# Designing a minibinder for an MmpL domain protein

The target is an MmpL domain protein from *Perkinsus olseni*, possibly just one domain of it.

Target sequence: MYVAATGEGDQKEFVWRVTDDVKVKAKLWKGMVFMDIRKYYDEGRKPTQKGVFLNVEKYEKVMARQEMVTAALKWLEEGGRAKSSVLTGVLRNDSTFIDPDGAVIMEIDKGLKVKVYSFKGLYLVDIRSYFKGNATKKGISLKPDVYFKVAAWKDWSKAVAVVKKVNGLPVN

Starting binder: MTDYSKLSDDELIQMMVSIYRNALIENGKEEAAYFRDIMLNMFKENPDSPFATPENIKRLEDEFDKLQ

Co-folded model of the target and the binder:
Amino acid sequence: MYVAATGEGDQKEFVWRVTDDVKVKAKLWKGMVFMDIRKYYDEGRKPTQKGVFLNVEKYEKVMARQEMVTAALKWLEEGGRAKSSVLTGVLRNDSTFIDPDGAVIMEIDKGLKVKVYSFKGLYLVDIRSYFKGNATKKGISLKPDVYFKVAAWKDWSKAVAVVKKVNGLPVN
Amino acid sequence: MTDYSKLSDDELIQMMVSIYRNALIENGKEEAAYFRDIMLNMFKENPDSPFATPENIKRLEDEFDKLQ
């Protein structure tokens, strides 16, 4: 873990530097707290456009997909051809499908999907905004261990509550 | 306006302490220290916040120290 520059964790946000270039933030915006998942450059100082800015409901849904992501990774490791018992359970959910490139797509909410795919010998978990069925540039691809580390963080809701309380917002 | 955002200072401090305690258990000392520093910075870098009082900062530091 890298200690961030002075000023991280100001009143408007709770920051978690998950890796050298990935931060998760509970961030105050226009009177509400959102969860931001984003790639950064310049030793974590400057944001990129590779990220998603989610309300708490959407964030919770993305991070609740650990079992589906695990099954999708297993299916891809098996070459995308065998029906494993684990993936069969995942695919019974009518919001999950295989795209033409063999990636496993999970529809999380209107305009938000999680995609588990293979690229250049790596498996990746993509969280991305869609508009009228088309992927937008507002998204981030995470290594699976990074996705699971973020999803395992149970205190994200307390981090949201802390930001709300410090800024005089209702916590419930 | 009546709102529940006026959680007592004690409740805010206990939420922060809980985040630190759970990070010690789940993630290890280095990551927990990162979270501790972030939460202290929410007060120390924002002196105009009504919660950024010397009493609250001292109390939060004392609570973190107890969890060594």

All structures and outcomes here are model predictions, and none has been measured.

## Candidate 1

Would you expect Ile19Val + Glu45Asp to loosen the binder's hold?

Result: Yes, the predicted hold is much looser, and the model cannot place the binder reliably. Ile19, in the binder's first helix, normally rests against target Phe14, Asp155 and Lys158, while Glu45 only grazes the target. Shortening Ile19 is the likelier cause, though the pair cannot prove it.

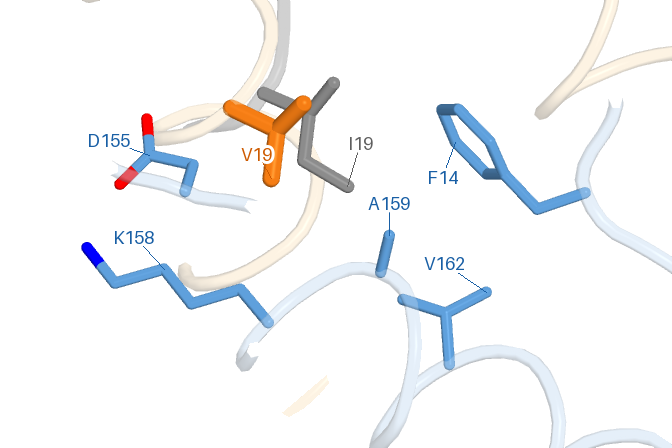
Ile19Val near target Phe14, Asp155 and Lys158, with the old side chain gray, the new one orange and target residues blue. Each close-up shows one of several predicted models, with close polar atoms joined by dashes; the discussion ignores those that don't recur across predictions.

## Candidate 2

If we make Ile19Ala + Met42Leu, do we lose affinity?

Result: Yes, predicted affinity falls sharply, with no dependable pose. Met42, in the binder's second helix, lies against target Gly9, Asp10, Val162 and Val163. Branched leucine may fit there poorly, and alanine removes most of Ile19's bulk. Either could be responsible.

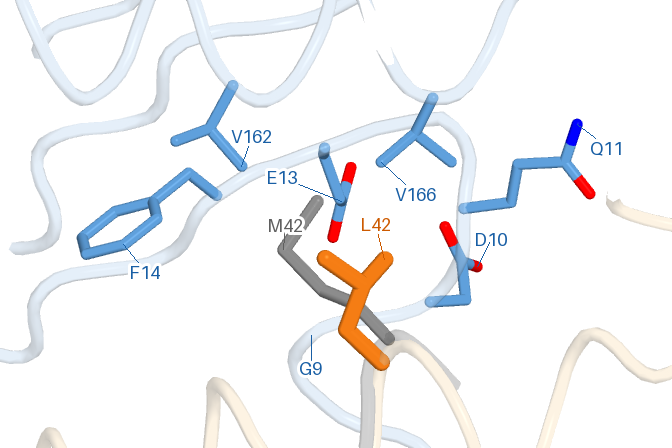
Met42Leu overlaid on the parent's pose, near target Gly9, Asp10 and Val162.

## Candidate 3

Does Glu31Gln + Met39Lys favour or disfavour binding?

Result: It strongly disfavours predicted binding, leaving the pose uncertain. In the parent sequence, Glu31 hydrogen-bonds to target Trp16 and forms a salt bridge with target Lys149, which neutral glutamine cannot do. Lysine also brings a charge where Met39 meets the target's Phe14 ring, so both substitutions are suspect.

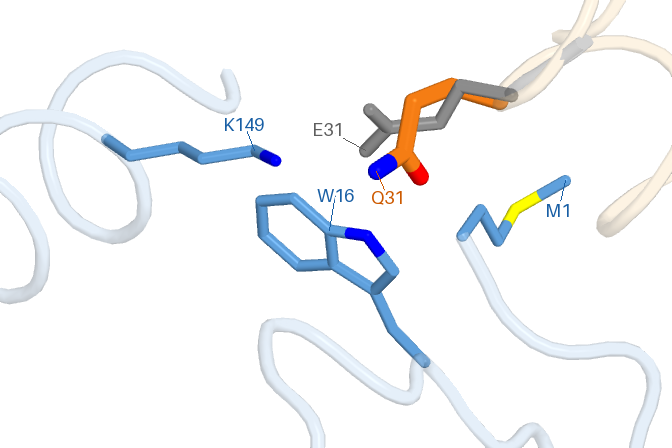
Glu31Gln overlaid on the parent's pose, near target Trp16 and Lys149.

## Candidate 4

How would you characterise the impact of Leu7Trp on the bound state?

Result: The modelled bound state is stabilised, and this becomes the parent sequence. Neither residue at this binder loop position touches the target consistently, and binder Tyr34 even loses a hydrogen bond to the backbone of target Val15. The contacts do not explain the gain.

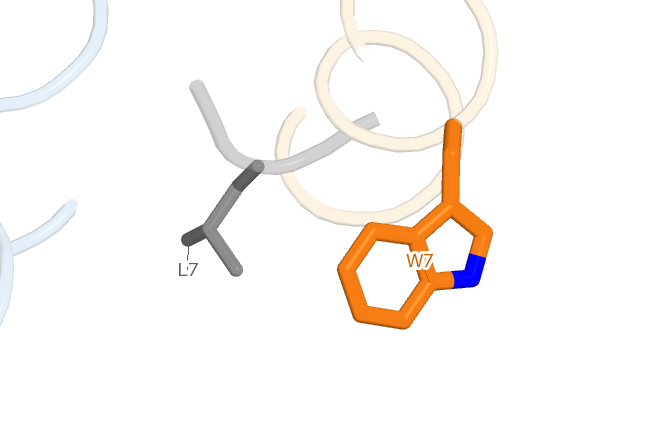
Leu7Trp with the old binder overlaid on the new pose and no target residue close enough to draw.

## Candidate 5

Is Met42Tyr an improvement or a regression in binding?

Result: A large predicted regression, without a convincing pose. Binder Met42 sits between target Gly9 and Asp10 on one side and Val162 and Val163 on the other, its backbone hydrogen-bonded to that of Gly9. This lone substitution suggests that the space suits a slim, flexible chain better than a rigid ring.

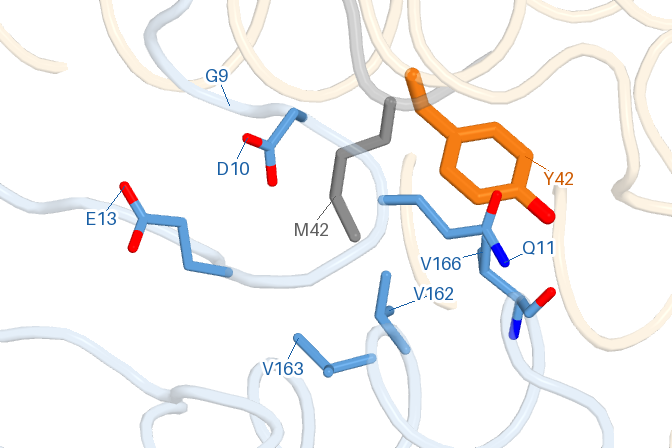
Met42Tyr overlaid on the parent's pose, near target Gly9, Val162 and Val163.

## Candidate 6

Would you expect Met16Ile + Met42Ile to weaken the grip?

Result: Yes, the predicted grip is far weaker, and no reliable pose emerges. Both binder methionines normally touch target Val162. Isoleucine is also hydrophobic but branches near the backbone, so shape may matter, at either position or both.

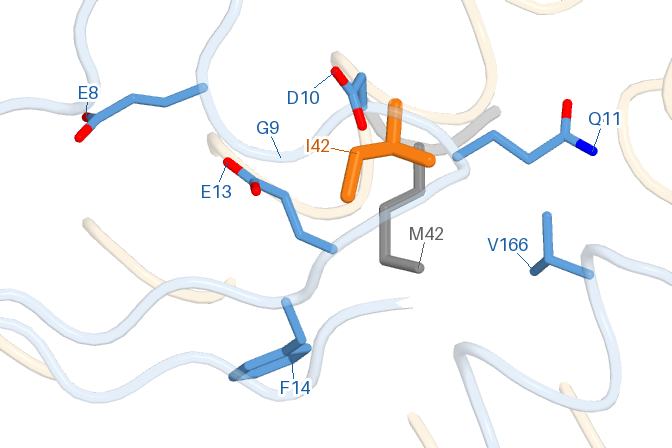
Met42Ile overlaid on the parent's pose, near target Gly9, Asp10 and Phe14.

## Candidate 7

Does Ile19Tyr + Glu31Tyr cost affinity?

Result: Yes, computed affinity drops steeply, and the binder's placement becomes unclear. Tyrosine may crowd Ile19's site beside target Phe14 and Lys158, and it cannot reproduce Glu31's salt bridge to target Lys149. The two effects cannot be separated.

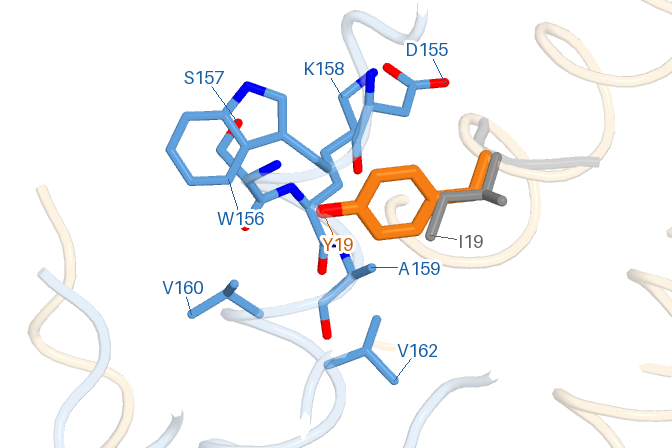
Ile19Tyr overlaid on the parent's pose, near target Asp155, Lys158 and Val162.

## Candidate 8

Is binding favoured or disfavoured by Phe35Leu + Ile38Tyr?

Result: Neither, in the prediction, so the parent sequence stays. In the binder's second helix, Leu35 keeps target Phe14 but no longer reaches Trp16 or Trp153. Tyr38 gives up target Ala4, gains Glu13 and Val15, and hydrogen-bonds to the Glu13 backbone. Gains and losses may cancel, or both may be minor.

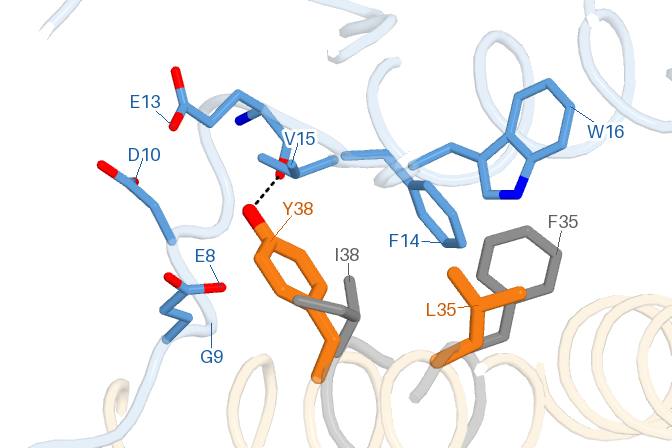
Ile38Tyr and Phe35Leu near target Glu13, Phe14, Val15 and Trp16.

## Candidate 9

What does Leu12Met + Asn27Gln do to the bound state?

Result: It stabilises the modelled complex, and both substitutions join the parent sequence. In the binder's first helix, Met12 keeps target Val162 and Lys165 while trading Val166 for Ala161. The longer Gln27 reaches target Trp16, whereas Asn27 only brushed Lys149.

Binder Glu31 also exchanges its bonds to target Trp16 and Lys149 for a salt bridge with Arg17 and a hydrogen bond to that residue's backbone. This rearrangement may help, but neither substitution can take sole credit.

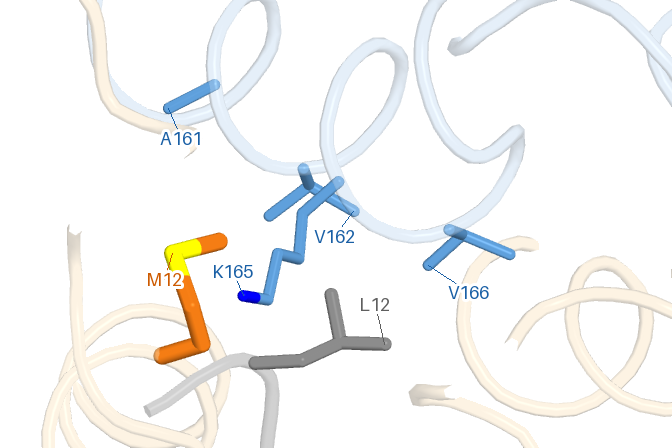
Leu12Met near target Ala161, Val162, Lys165 and Val166.

## Candidate 10

Does Ile19Tyr + Met42Tyr improve on the parent sequence or fall behind it?

Result: It falls far behind in predicted binding, with no trustworthy pose. Binder Ile19 and Met42 now both touch target Phe14, with Ile19 also meeting Lys158 and Met42 meeting Val166. Rings may be too bulky here, and Met42Tyr was enough to cause a large loss in an earlier parent.

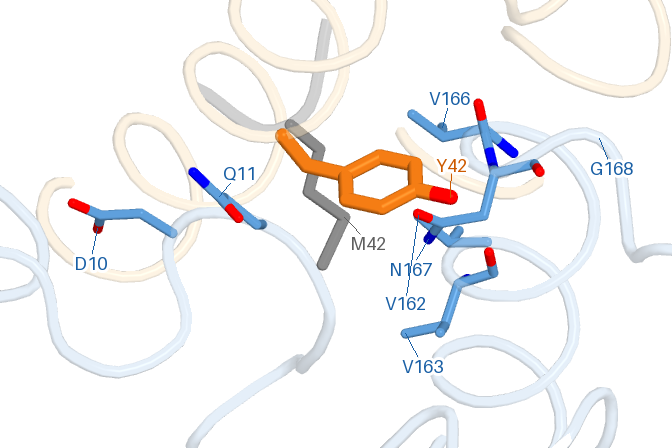
Met42Tyr overlaid on the parent's pose, near target Val162, Val163 and Val166.

## Candidate 11

Would you expect Tyr34Leu to loosen the hold?

Result: Yes, the predicted hold loosens greatly, and the pose is no longer well defined. Tyr34, in the binder's second helix, spreads across target Val3, Ala4, Val15 and Arg17. Leucine probably lacks the reach and flat face to cover this surface, although losing the hydroxyl may matter too.

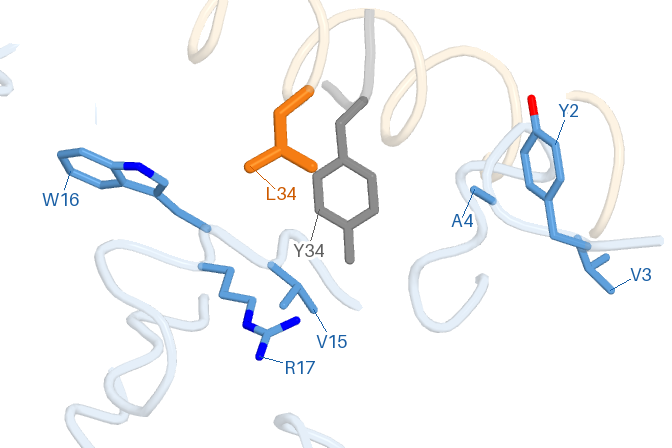
Tyr34Leu near target Val3, Ala4, Val15 and Arg17.

## Candidate 12

If we make Met12Ser + Phe51Trp, do we give up affinity?

Result: Yes, a great deal of predicted affinity. Small, polar Ser12 loses target Ala161 and Val162 and only skims Lys165, while Trp51, in a binder loop, touches Lys165 just as phenylalanine does. Binder Glu31 also loses its salt bridge to target Arg17. Reduced packing at position 12 is a plausible cause, but it is not isolated.

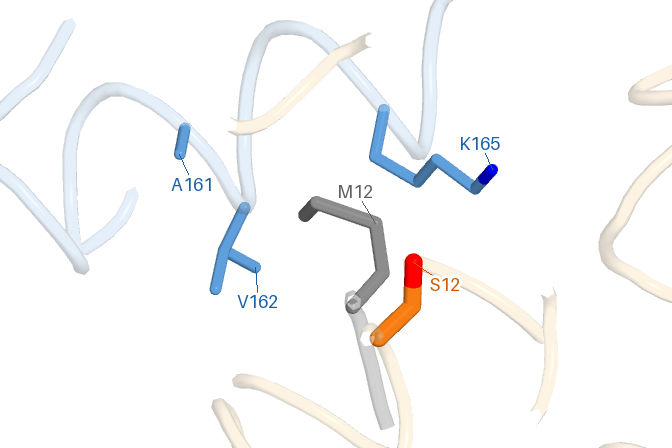
Met12Ser near target Ala161, Val162 and Lys165.

## Candidate 13

Does Met15Leu + Ile38Met work for or against binding?

Result: It favours predicted binding, and both substitutions enter the parent sequence. Binder Leu15 keeps target Lys158 but loses Ala161, and Met38 keeps target Phe14 and Val15 but loses Ala4. Elsewhere, binder Trp7 now reaches target Val171, and binder Asn46 meets target Lys12. The substituted residues gain no partners, so the benefit may come from a subtle reseating of the binder.

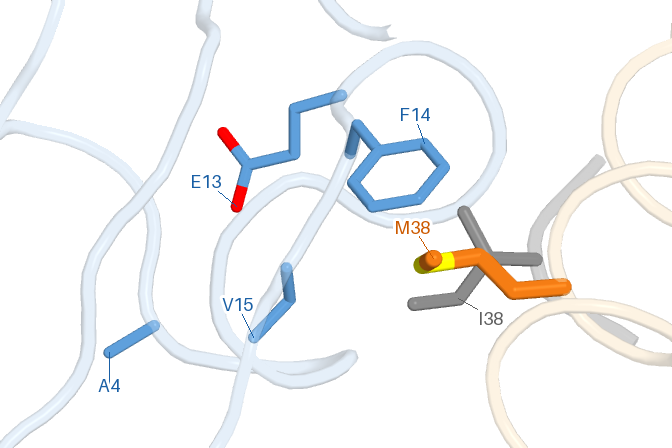
Ile38Met near target Ala4, Phe14 and Val15.

## Candidate 14

How does Phe35Leu alone affect the bound state?

Result: Its computed stability is essentially unaltered, and the parent sequence keeps Phe35. Leucine again holds target Phe14 while releasing Trp16 and Trp153, and binder Met42 shifts from target Phe14 to Val162 and Val163. An aromatic ring therefore seems optional at position 35.

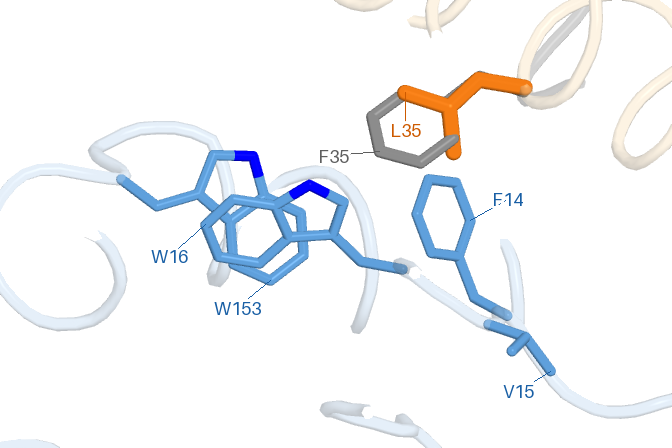
Phe35Leu near target Phe14, Trp16 and Trp153.

## Candidate 15

Is Glu26Val + Phe35Tyr a step forward or back?

Result: A long step back in predicted binding. Binder position 26 has no consistent target contact in either form. Tyr35 gains a hydrogen bond to target Trp16 but loses Trp153, and the pose moves, separating binder Asn22 from target Asp155 and binder Gln27 from target Trp16. The hydroxyl may be hard to accommodate, though Val26 could instead disturb the binder's first helix.

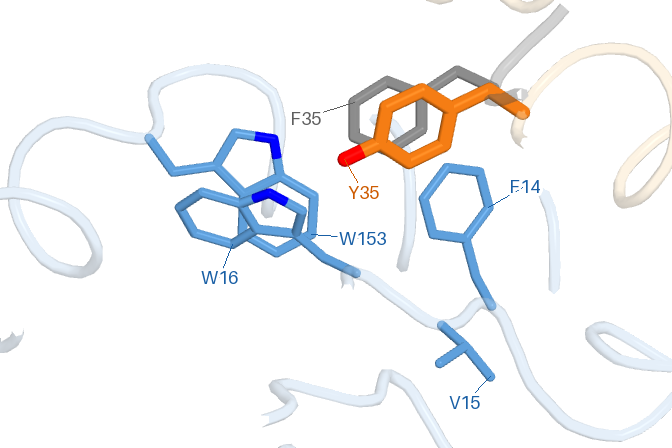
Phe35Tyr near target Phe14, Trp16 and Trp153.

## Candidate 16

Would you expect Ser5Ala + Asn41Ser to slacken the hold?

Result: No, the predicted hold is about the same, and neither substitution is kept. Ala5, in a binder loop, just brushes target Val171, while position 41 makes no lasting contact before or after. Both lie outside the main interface, which probably explains the indifference.

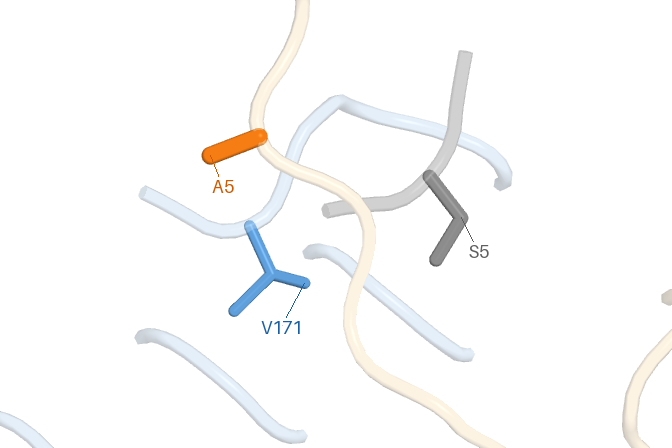
Ser5Ala near target Val171, with the old binder overlaid on the new pose.

## What the target wants

The best design is candidate 13, carrying Leu7Trp + Leu12Met + Met15Leu + Asn27Gln + Ile38Met. Its interface is modelled with confidence, and its predicted binding is far better than that of the starting binder.

Final binder: MTDYSKWSDDEMIQLMVSIYRNALIEQGKEEAAYFRDMMLNMFKENPDSPFATPENIKRLEDEFDKLQ

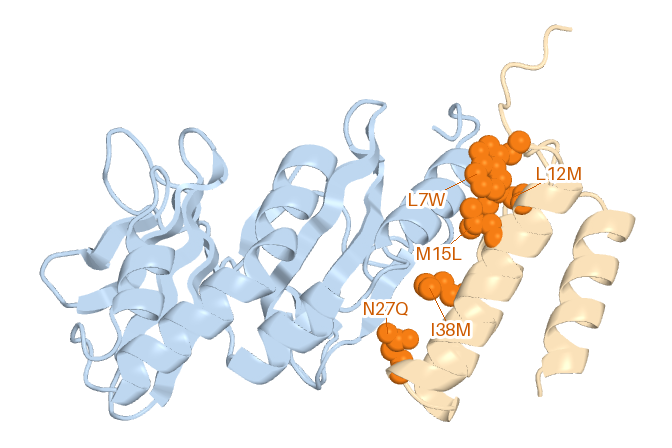
The final complex, with the target pale blue, the binder pale orange and side chains that differ from the start as orange spheres.

The predictions favour hydrophobic side chains around target Phe14 and along the target helix bearing Lys158, Val162 and Lys165. The binder's first helix supplies Met12, Leu15, Met16 and Ile19, and its second supplies Phe35, Met38, Met39, Met42 and Phe43. Position 35 accepts leucine as well as phenylalanine, while position 34 prefers tyrosine to leucine against target Val15 and Arg17.

Polar residues complete the modelled interface. Binder Glu31 offers a negative charge to target Arg17, and Gln27 reaches target Trp16. Binder Ser18, Asn22 and Asn46 hydrogen-bond to target Lys158, Asp155 and the Gln11 backbone, respectively. Trp7 is also favoured, although its benefit appears before it touches target Val171.

The clearest substitutions to avoid are Met42Tyr and Tyr34Leu, each of which causes a large predicted loss alone. Evidence from pairs is less certain, but argues against resizing Ile19, branching at position 42, removing Glu31's charge, or introducing Ser12, Lys39 or Tyr35.